User: The target is the Sm domain of Xenopus laevis U7 snRNA-associated Sm-like protein LSm11.

Target sequence: SPLGELNRCVQDRIRIRVHIRTFKGLRGVCSGFIVAFDKFWNMAMVDVDETYRKPVLGKAFYNEPQLTLTRLFDRL

Starting binder: MSSEEVDEVIFFLDPEFRPPKLSLKEILRTIREFLEVLKPYLSPDGPAIVEVYVDEDEDDGSKLLRIVIRQNGRKIVILFPFQ

Here is the predicted structure of the unmutated complex.
């Protein structure tokens, strides 16, 4: 199954390509090593190379040029 | 000789997949759990640049939260579909 294959990719440290699609077509591609996921397709990837076909229409809710993980947790 | 990289494993966010409706608190809790898993991949020595994006599907209201963390030439991404 797709989630079963994803678990193998985590354990074997296999680089994958994640295609993000909507019914309107391909939105973007993330290539990297997946380190965590769940049944809702939430994913954490490292060493990522991203390409998005259109500008992301979302907003940067948190954008600081220098930050520690402690501060990130405090701001979320 | 077996492939150590699996660029051929293609996963996609299916538009027919309906993410659960979650409160902001529930989303943040899940993100924190993923960040805990990511700690070993981040250097304690240096600062990180963090960007948070929300991409919305105007037709059905589904959203993709994308958290991008950059440090020492590395890029880490959390992808979180939600409603």
């Amino acid at each position: 199954s797709p989630l079963g294959e994803l678990n193998r990719c985590v354990q074997d440290r296999i680089r994958i390509r994640v295609h993000i699609r909507t019914f309107k077509g391909l939105r973007g591609v993330c290539s990297g090593f997946i380190v965590a996921f769940d049944k809702f397709w939430n994913m954490a990837m490292v060493d990522v190379d991203e390409t998005y076909r259109k500008p992301v229409l979302g907003k940067a809710f948190y954008n600081e040029p220098q930050l520690t993980l402690t501060r990130l947790f405090d701001r979320l | 000789m077996s492939s150590e990289e699996v660029d051929e494993v293609i996963f996609f966010l299916d538009p027919e997949f309906r993410p659960p409706k979650l409160s902001l608190k529930e989303i943040l809790r899940t993100i924190r759990e993923f960040l805990e898993v990511l700690k070993p991949y981040l250097s304690p020595d240096g600062p990180a640049i963090v960007e948070v994006y929300v991409d919305e599907d105007e037709d059905d209201g589904s959203k993709l939260l994308r958290i991008v963390i950059r440090q020492n030439g590395r890029k880490i991404v959390i992808l979180f579909p939600f409603q």

Advisor: Every structure and effect on binding here is predicted by a computer model, not measured.

User: What does L22Q do to the starting binder?

Advisor: Predicted binding is about the same, so the start remains the working design. Loop residue L22 has no stable partner, whereas Q22 touches target F40 and hydrogen-bonds to target N42. The pose also shifts and contacts with target H19 are lost, possibly cancelling the gain.

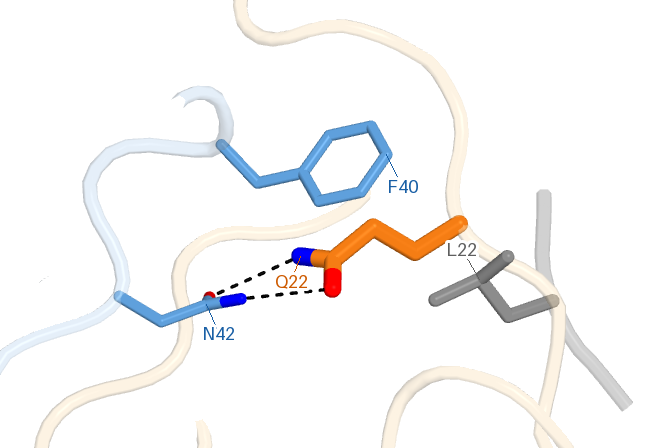
L22Q beside target F40 and N42, with the old side chain gray, the new one orange and target residues blue. These views use one predicted model apiece and draw its polar contacts as dashes; some don't hold up in repeat predictions, and the text doesn't count them.

User: What about T30E/D55Y/K75L/I76M?

Advisor: This design comes out level and is set aside. The strand substitutions D55Y and K75L give up salt bridges to target R27 and E50, though Y55 finds target Y52 and P55. M76 still meets target V46, while helix residue E30 brings a like charge near target D38.

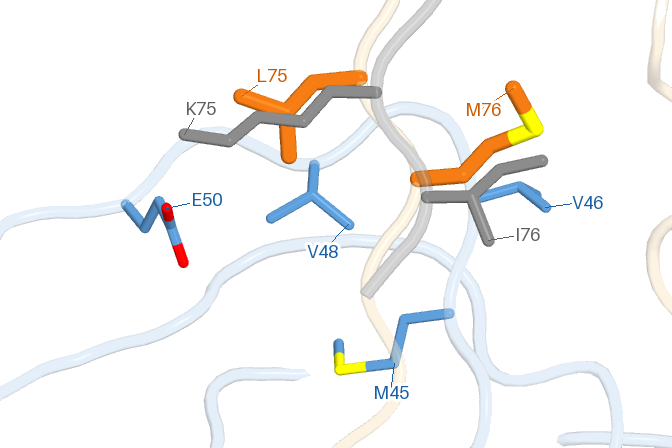
K75L and I76M with target M45, V46, V48 and E50.

User: How does V9L/L13N/K21P/F80I fare?

Advisor: It comes out ahead in the prediction and becomes the working design. In the first strand, V9 only grazes the target, whereas the longer L9 reaches target L6. N13 loses the leucine's contacts with target H19 and I20, P21 stays unengaged, and I80 keeps target N42. Better hydrophobic packing at position 9 may help, but no substitution is isolated.

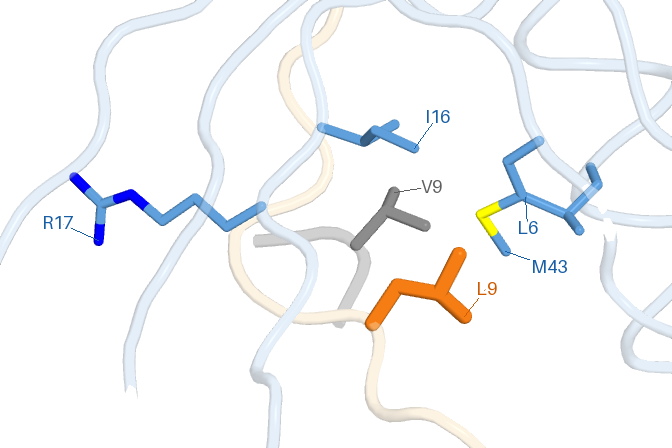
V9L near target L6, I16 and M43, with the old binder laid onto the new pose.

User: And E8P/F11E/K39R on that design?

Advisor: Computed binding hardly moves, so nothing is kept. F11's hydrophobic contacts with target V18, I20 and W41 give way to an E11 salt bridge with target R21, which may compensate. P8 leaves target H19, and R39 in the helix adds target F73.

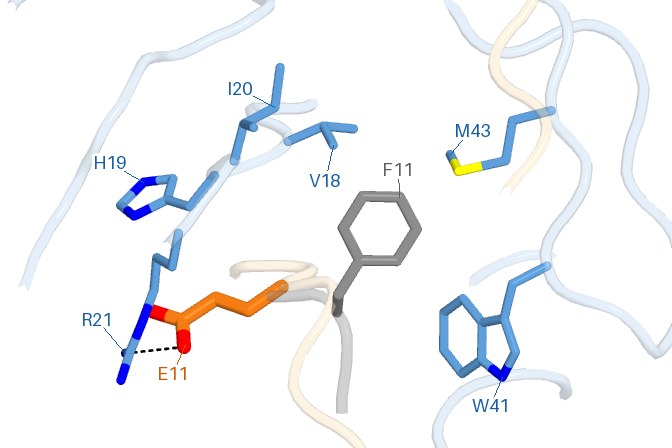
F11E among target V18, I20, R21 and W41.

User: What happens with V6P/R18S/E36Q/D55E?

Advisor: The prediction is a tie, and the working design stays. In a shifted pose, E55 adds a salt bridge to target R27 and Q36 settles against target F73, but P6 loses target I16. Binder position 18 remains unengaged.

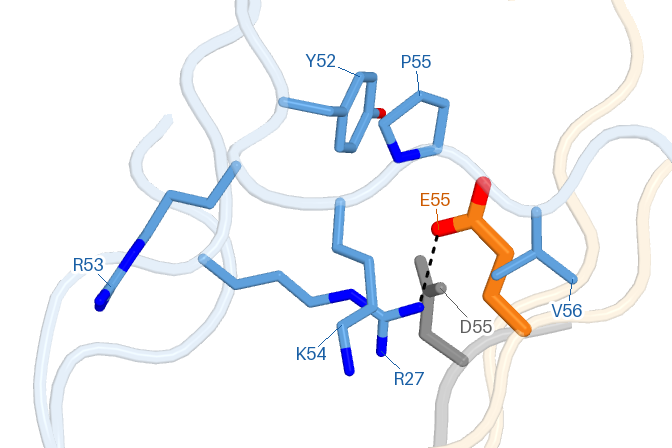
D55E with target R27, Y52 and P55.

User: What does D7L do?

Advisor: Predicted binding is stronger, making this the working design. In the first strand, D7 only brushes target R17, while L7 rests against target L6, suggesting that a nonpolar side chain suits this spot. Binder E4 also gains a salt bridge to target R17 and a hydrogen bond to target S31, so part of the benefit may be indirect.

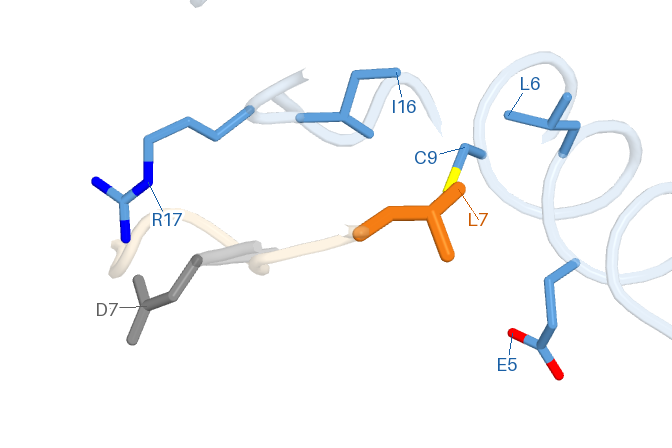
D7L near target L6 and R17, with the old binder laid onto the new pose.

User: How about E8D/L22Q/K39R?

Advisor: It is level in the prediction and is not adopted. The shorter D8 moves its salt bridge from target R21 to R17, Q22 again reaches target F40 and N42, and R39 trades target F73 for L69. Binder E4 loses its polar links.

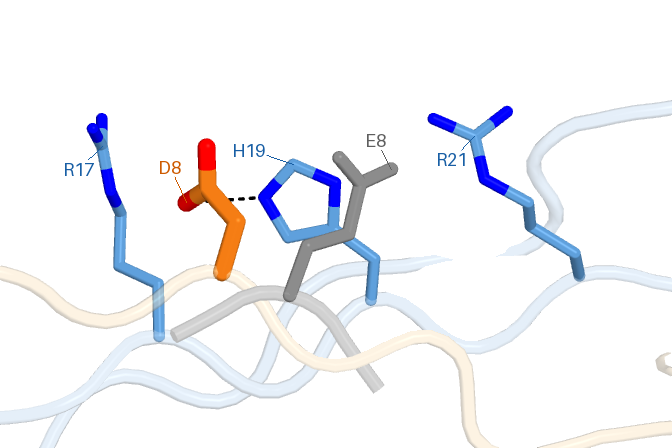
E8D with target R17, H19 and R21.

User: And L22Q alone on this working design?

Advisor: Computed binding is essentially unchanged, so L22 stays. The glutamine adds the same contacts with target F40 and N42, but binder L9 loses target W41 and M43, and binder F17 loses target F40.

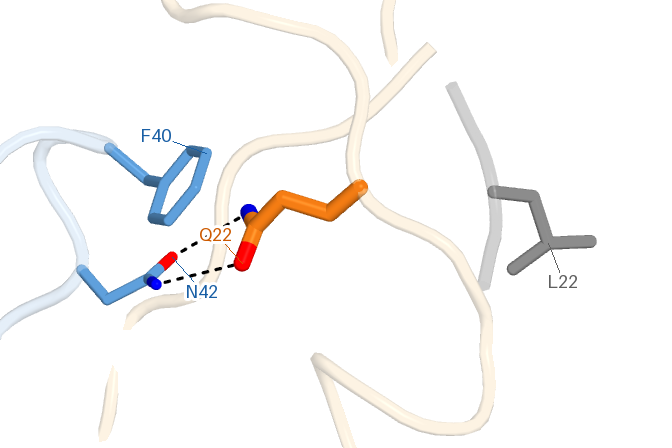
L22Q near target F40 and N42, with the old binder laid onto the new pose.

User: What comes of L9V/P47E/E56D?

Advisor: Predicted binding holds steady, and the working design stands. The smaller V9 loses target M43 but keeps target V18, W41 and the backbone bond to H19. Loop position 47 moves from target P65 to Q66, and position 56 remains peripheral.

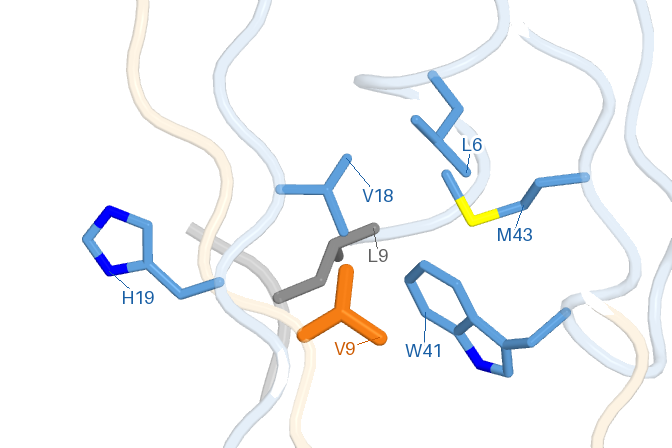
L9V with target V18, H19, W41 and M43.

User: What about E8I/F17I/P20R?

Advisor: It comes out neither ahead nor behind and is dropped. I8 exchanges a salt bridge to target R21 for hydrophobic contacts with target L6, I16 and V18, plus backbone bonds. In the following loop, I17 keeps target W41 but loses target F40, which R20 still touches.

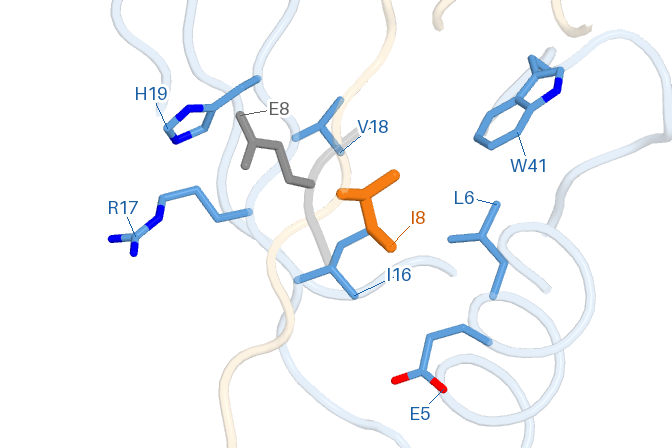
E8I among target L6, I16, V18 and H19.

User: How does E4W/E5D/E36L/L79Y do?

Advisor: Computed binding goes down, so these are not kept. W4 and D5 lose the glutamates' salt bridges to target R17 and R8. L36 gains target F73, and Y79 in the fourth strand adds target I20, C30, M45 and a hydrogen bond to E50. The losses near the binder's N-terminus may outweigh these gains, though the blame cannot be assigned.

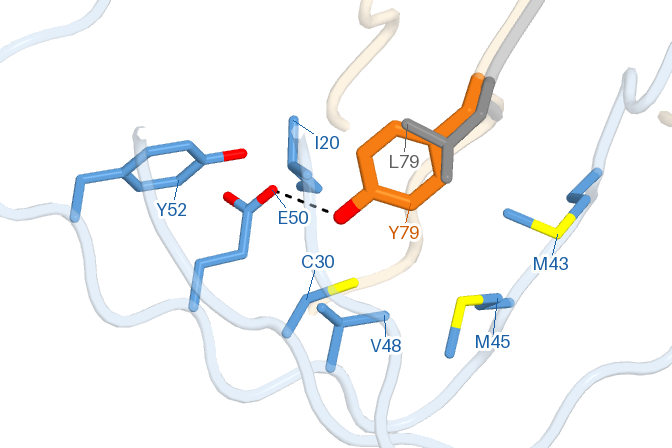
L79Y with target I20, C30, M43, M45 and E50.

User: And F34N/L38F/I49N/V77Y?

Advisor: Predicted binding is far weaker, and the design is discarded. It cannot be placed reliably on the target, so only the old contacts offer clues. In the helix, F34 lies against target A36, F37, N42, M43 and A44, and L38 against target A44. V77 meets target V48 and E50, while I49 is marginal. Removing the ring at 34 or crowding positions 38 and 77 could disrupt that fit.

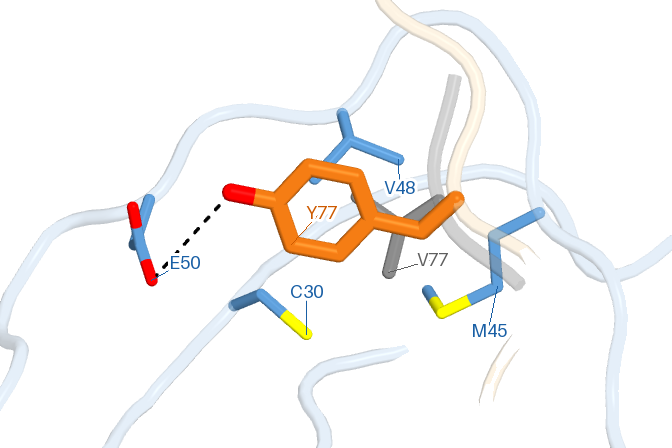
V77Y with target C30, M45, V48 and E50.

User: What does L7E/L9V/I10E/V50I give?

Advisor: There is little change in computed binding, and none of it carries forward. The pose shifts: E7 loses target L6, V9 slides to target C9 and I14, and E10 leaves target R21 for a salt bridge with R17. I50 adds backbone bonds to target F61 and Y62. The first strand seems able to absorb substitutions by changing register.

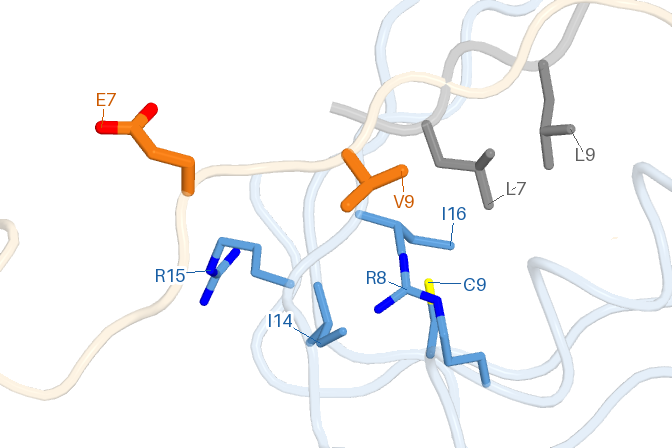
L9V and L7E near target C9, I14 and R15, with the old binder laid onto the new pose.

User: What about V52P?

Advisor: Predicted binding is similar, so V52 stays. Proline often disturbs a strand, but both residues only skim the target here, valine at target K59 and A60, proline at F61 and Y62.

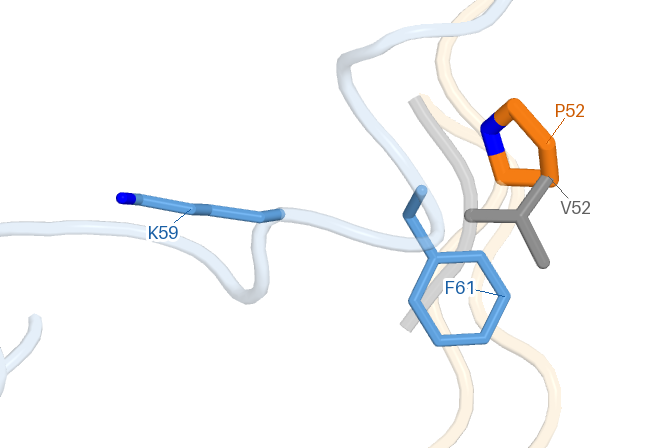
V52P beside target K59 and F61.

User: How does E4N/F12L/L22Q compare?

Advisor: Computed binding goes up, and this becomes the working design. Q22 adds its contacts with target F40 and N42, while N4 gives up target R15, R17 and S31, and L12 loosens from target R21 and T22. These contacts do not readily explain the gain. L22Q alone is neutral, so the other substitutions or the combination appear to matter.

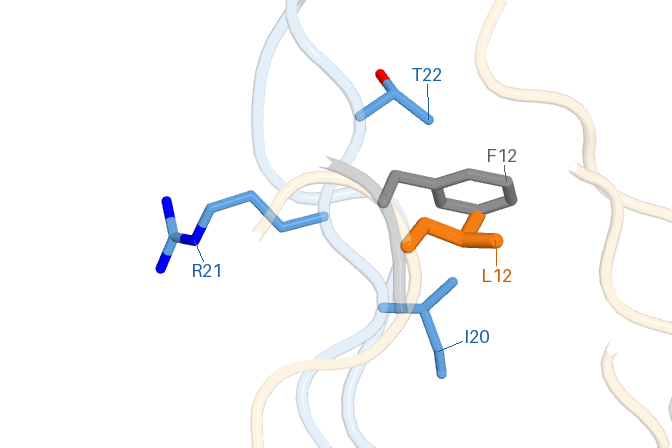
F12L with target I20, R21 and T22.

User: What does I76W do from there?

Advisor: It ties in the prediction, so I76 remains. Both side chains lie against target V46 from the fourth strand, and the larger ring finds no additional partner.

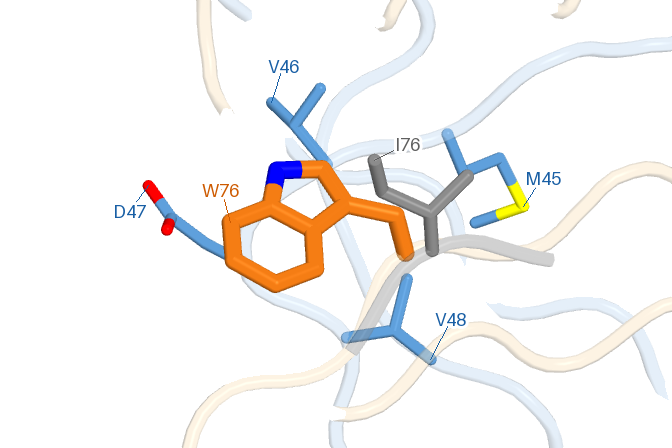
I76W beside target M45, V46, D47 and V48.

User: And F11V?

Advisor: This design comes out behind in the prediction, so F11 is retained. Phenylalanine spans target V18, W41 and M43, with backbone bonds to target H19 and R21. Valine keeps only V18 and the H19 bond, probably because it is too short to fill this hydrophobic patch. It also cannot form the salt bridge that may compensate in the design containing F11E.

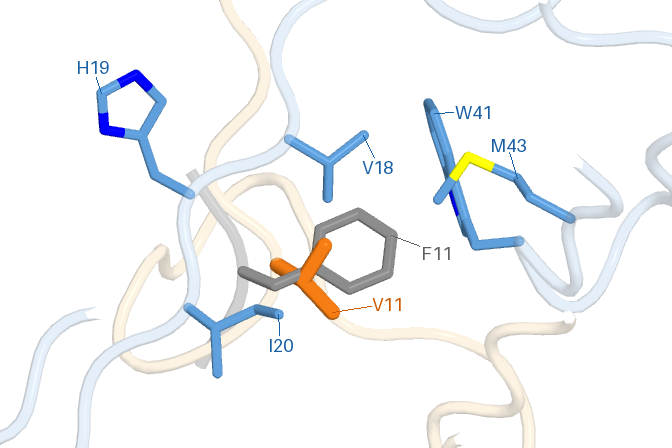
F11V among target V18, H19, W41 and M43.

User: What happens with L9I/N13L/P20R?

Advisor: Predicted binding is weaker, and the working design is unchanged. I9 keeps its backbone bonds but trades target V18 and M43 for L6. L13 adds target I20, and R20 still meets target F40. Isoleucine may fit less well, or the loop may miss proline's rigidity, but L9V and P20R each appear in neutral designs, so the cause is uncertain.

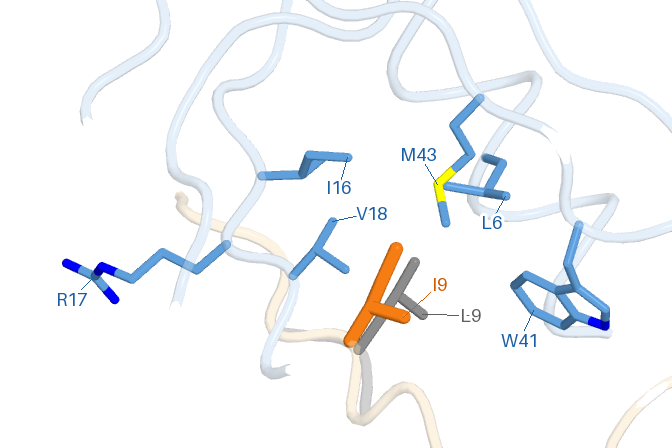
L9I with target L6, V18 and M43.

User: Which design is best overall?

Advisor: It is the one carrying E4N/D7L/V9L/F12L/L13N/K21P/L22Q/F80I, whose predicted binding is far stronger than the start's.

Final sequence: MSSNEVLELIFLNDPEFRPPPQSLKEILRTIREFLEVLKPYLSPDGPAIVEVYVDEDEDDGSKLLRIVIRQNGRKIVILIPFQ

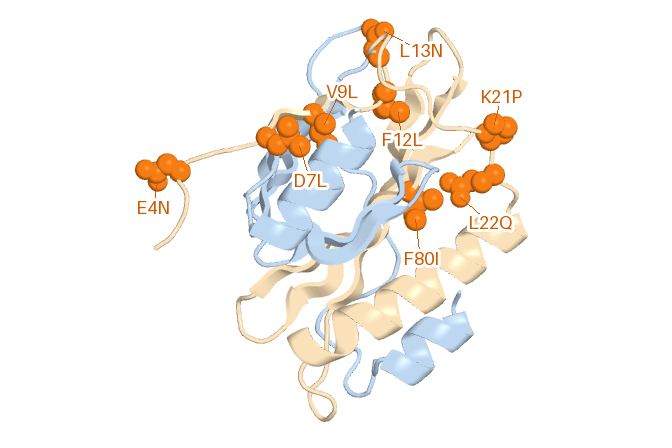
The whole final complex, with the target pale blue, the binder pale orange and side chains that differ from the start as orange spheres.

User: What does this target want from a binder?

Advisor: The predictions favor backbone pairing along two target strands: binder residues 7 to 13 beside target R15 to R21, and binder K75, V77 and L79 beside target M43 to V48. In the first stretch they favor leucines at 7 and 9 and a large aromatic at 11, facing target C9, I16, V18, W41 and M43. Single substitutions support the choices at 7 and 11.

The favored helix is hydrophobic toward the target, with F34 and L38 around target A44, and L35 on target L72 and F73. Binder E5, E8 and D55 supply acids for target arginines, and binder R66 and K75 pair with target E50, although several salt bridges seem exchangeable.

The predictions argue against shrinking F11 to valine, and against combining a polar residue at 34 with bulky rings at 38 and 77, though that warning rests on a design that also changes position 49. Extra bulk at 76 or a new hydrogen bond at 22 does not by itself raise computed binding.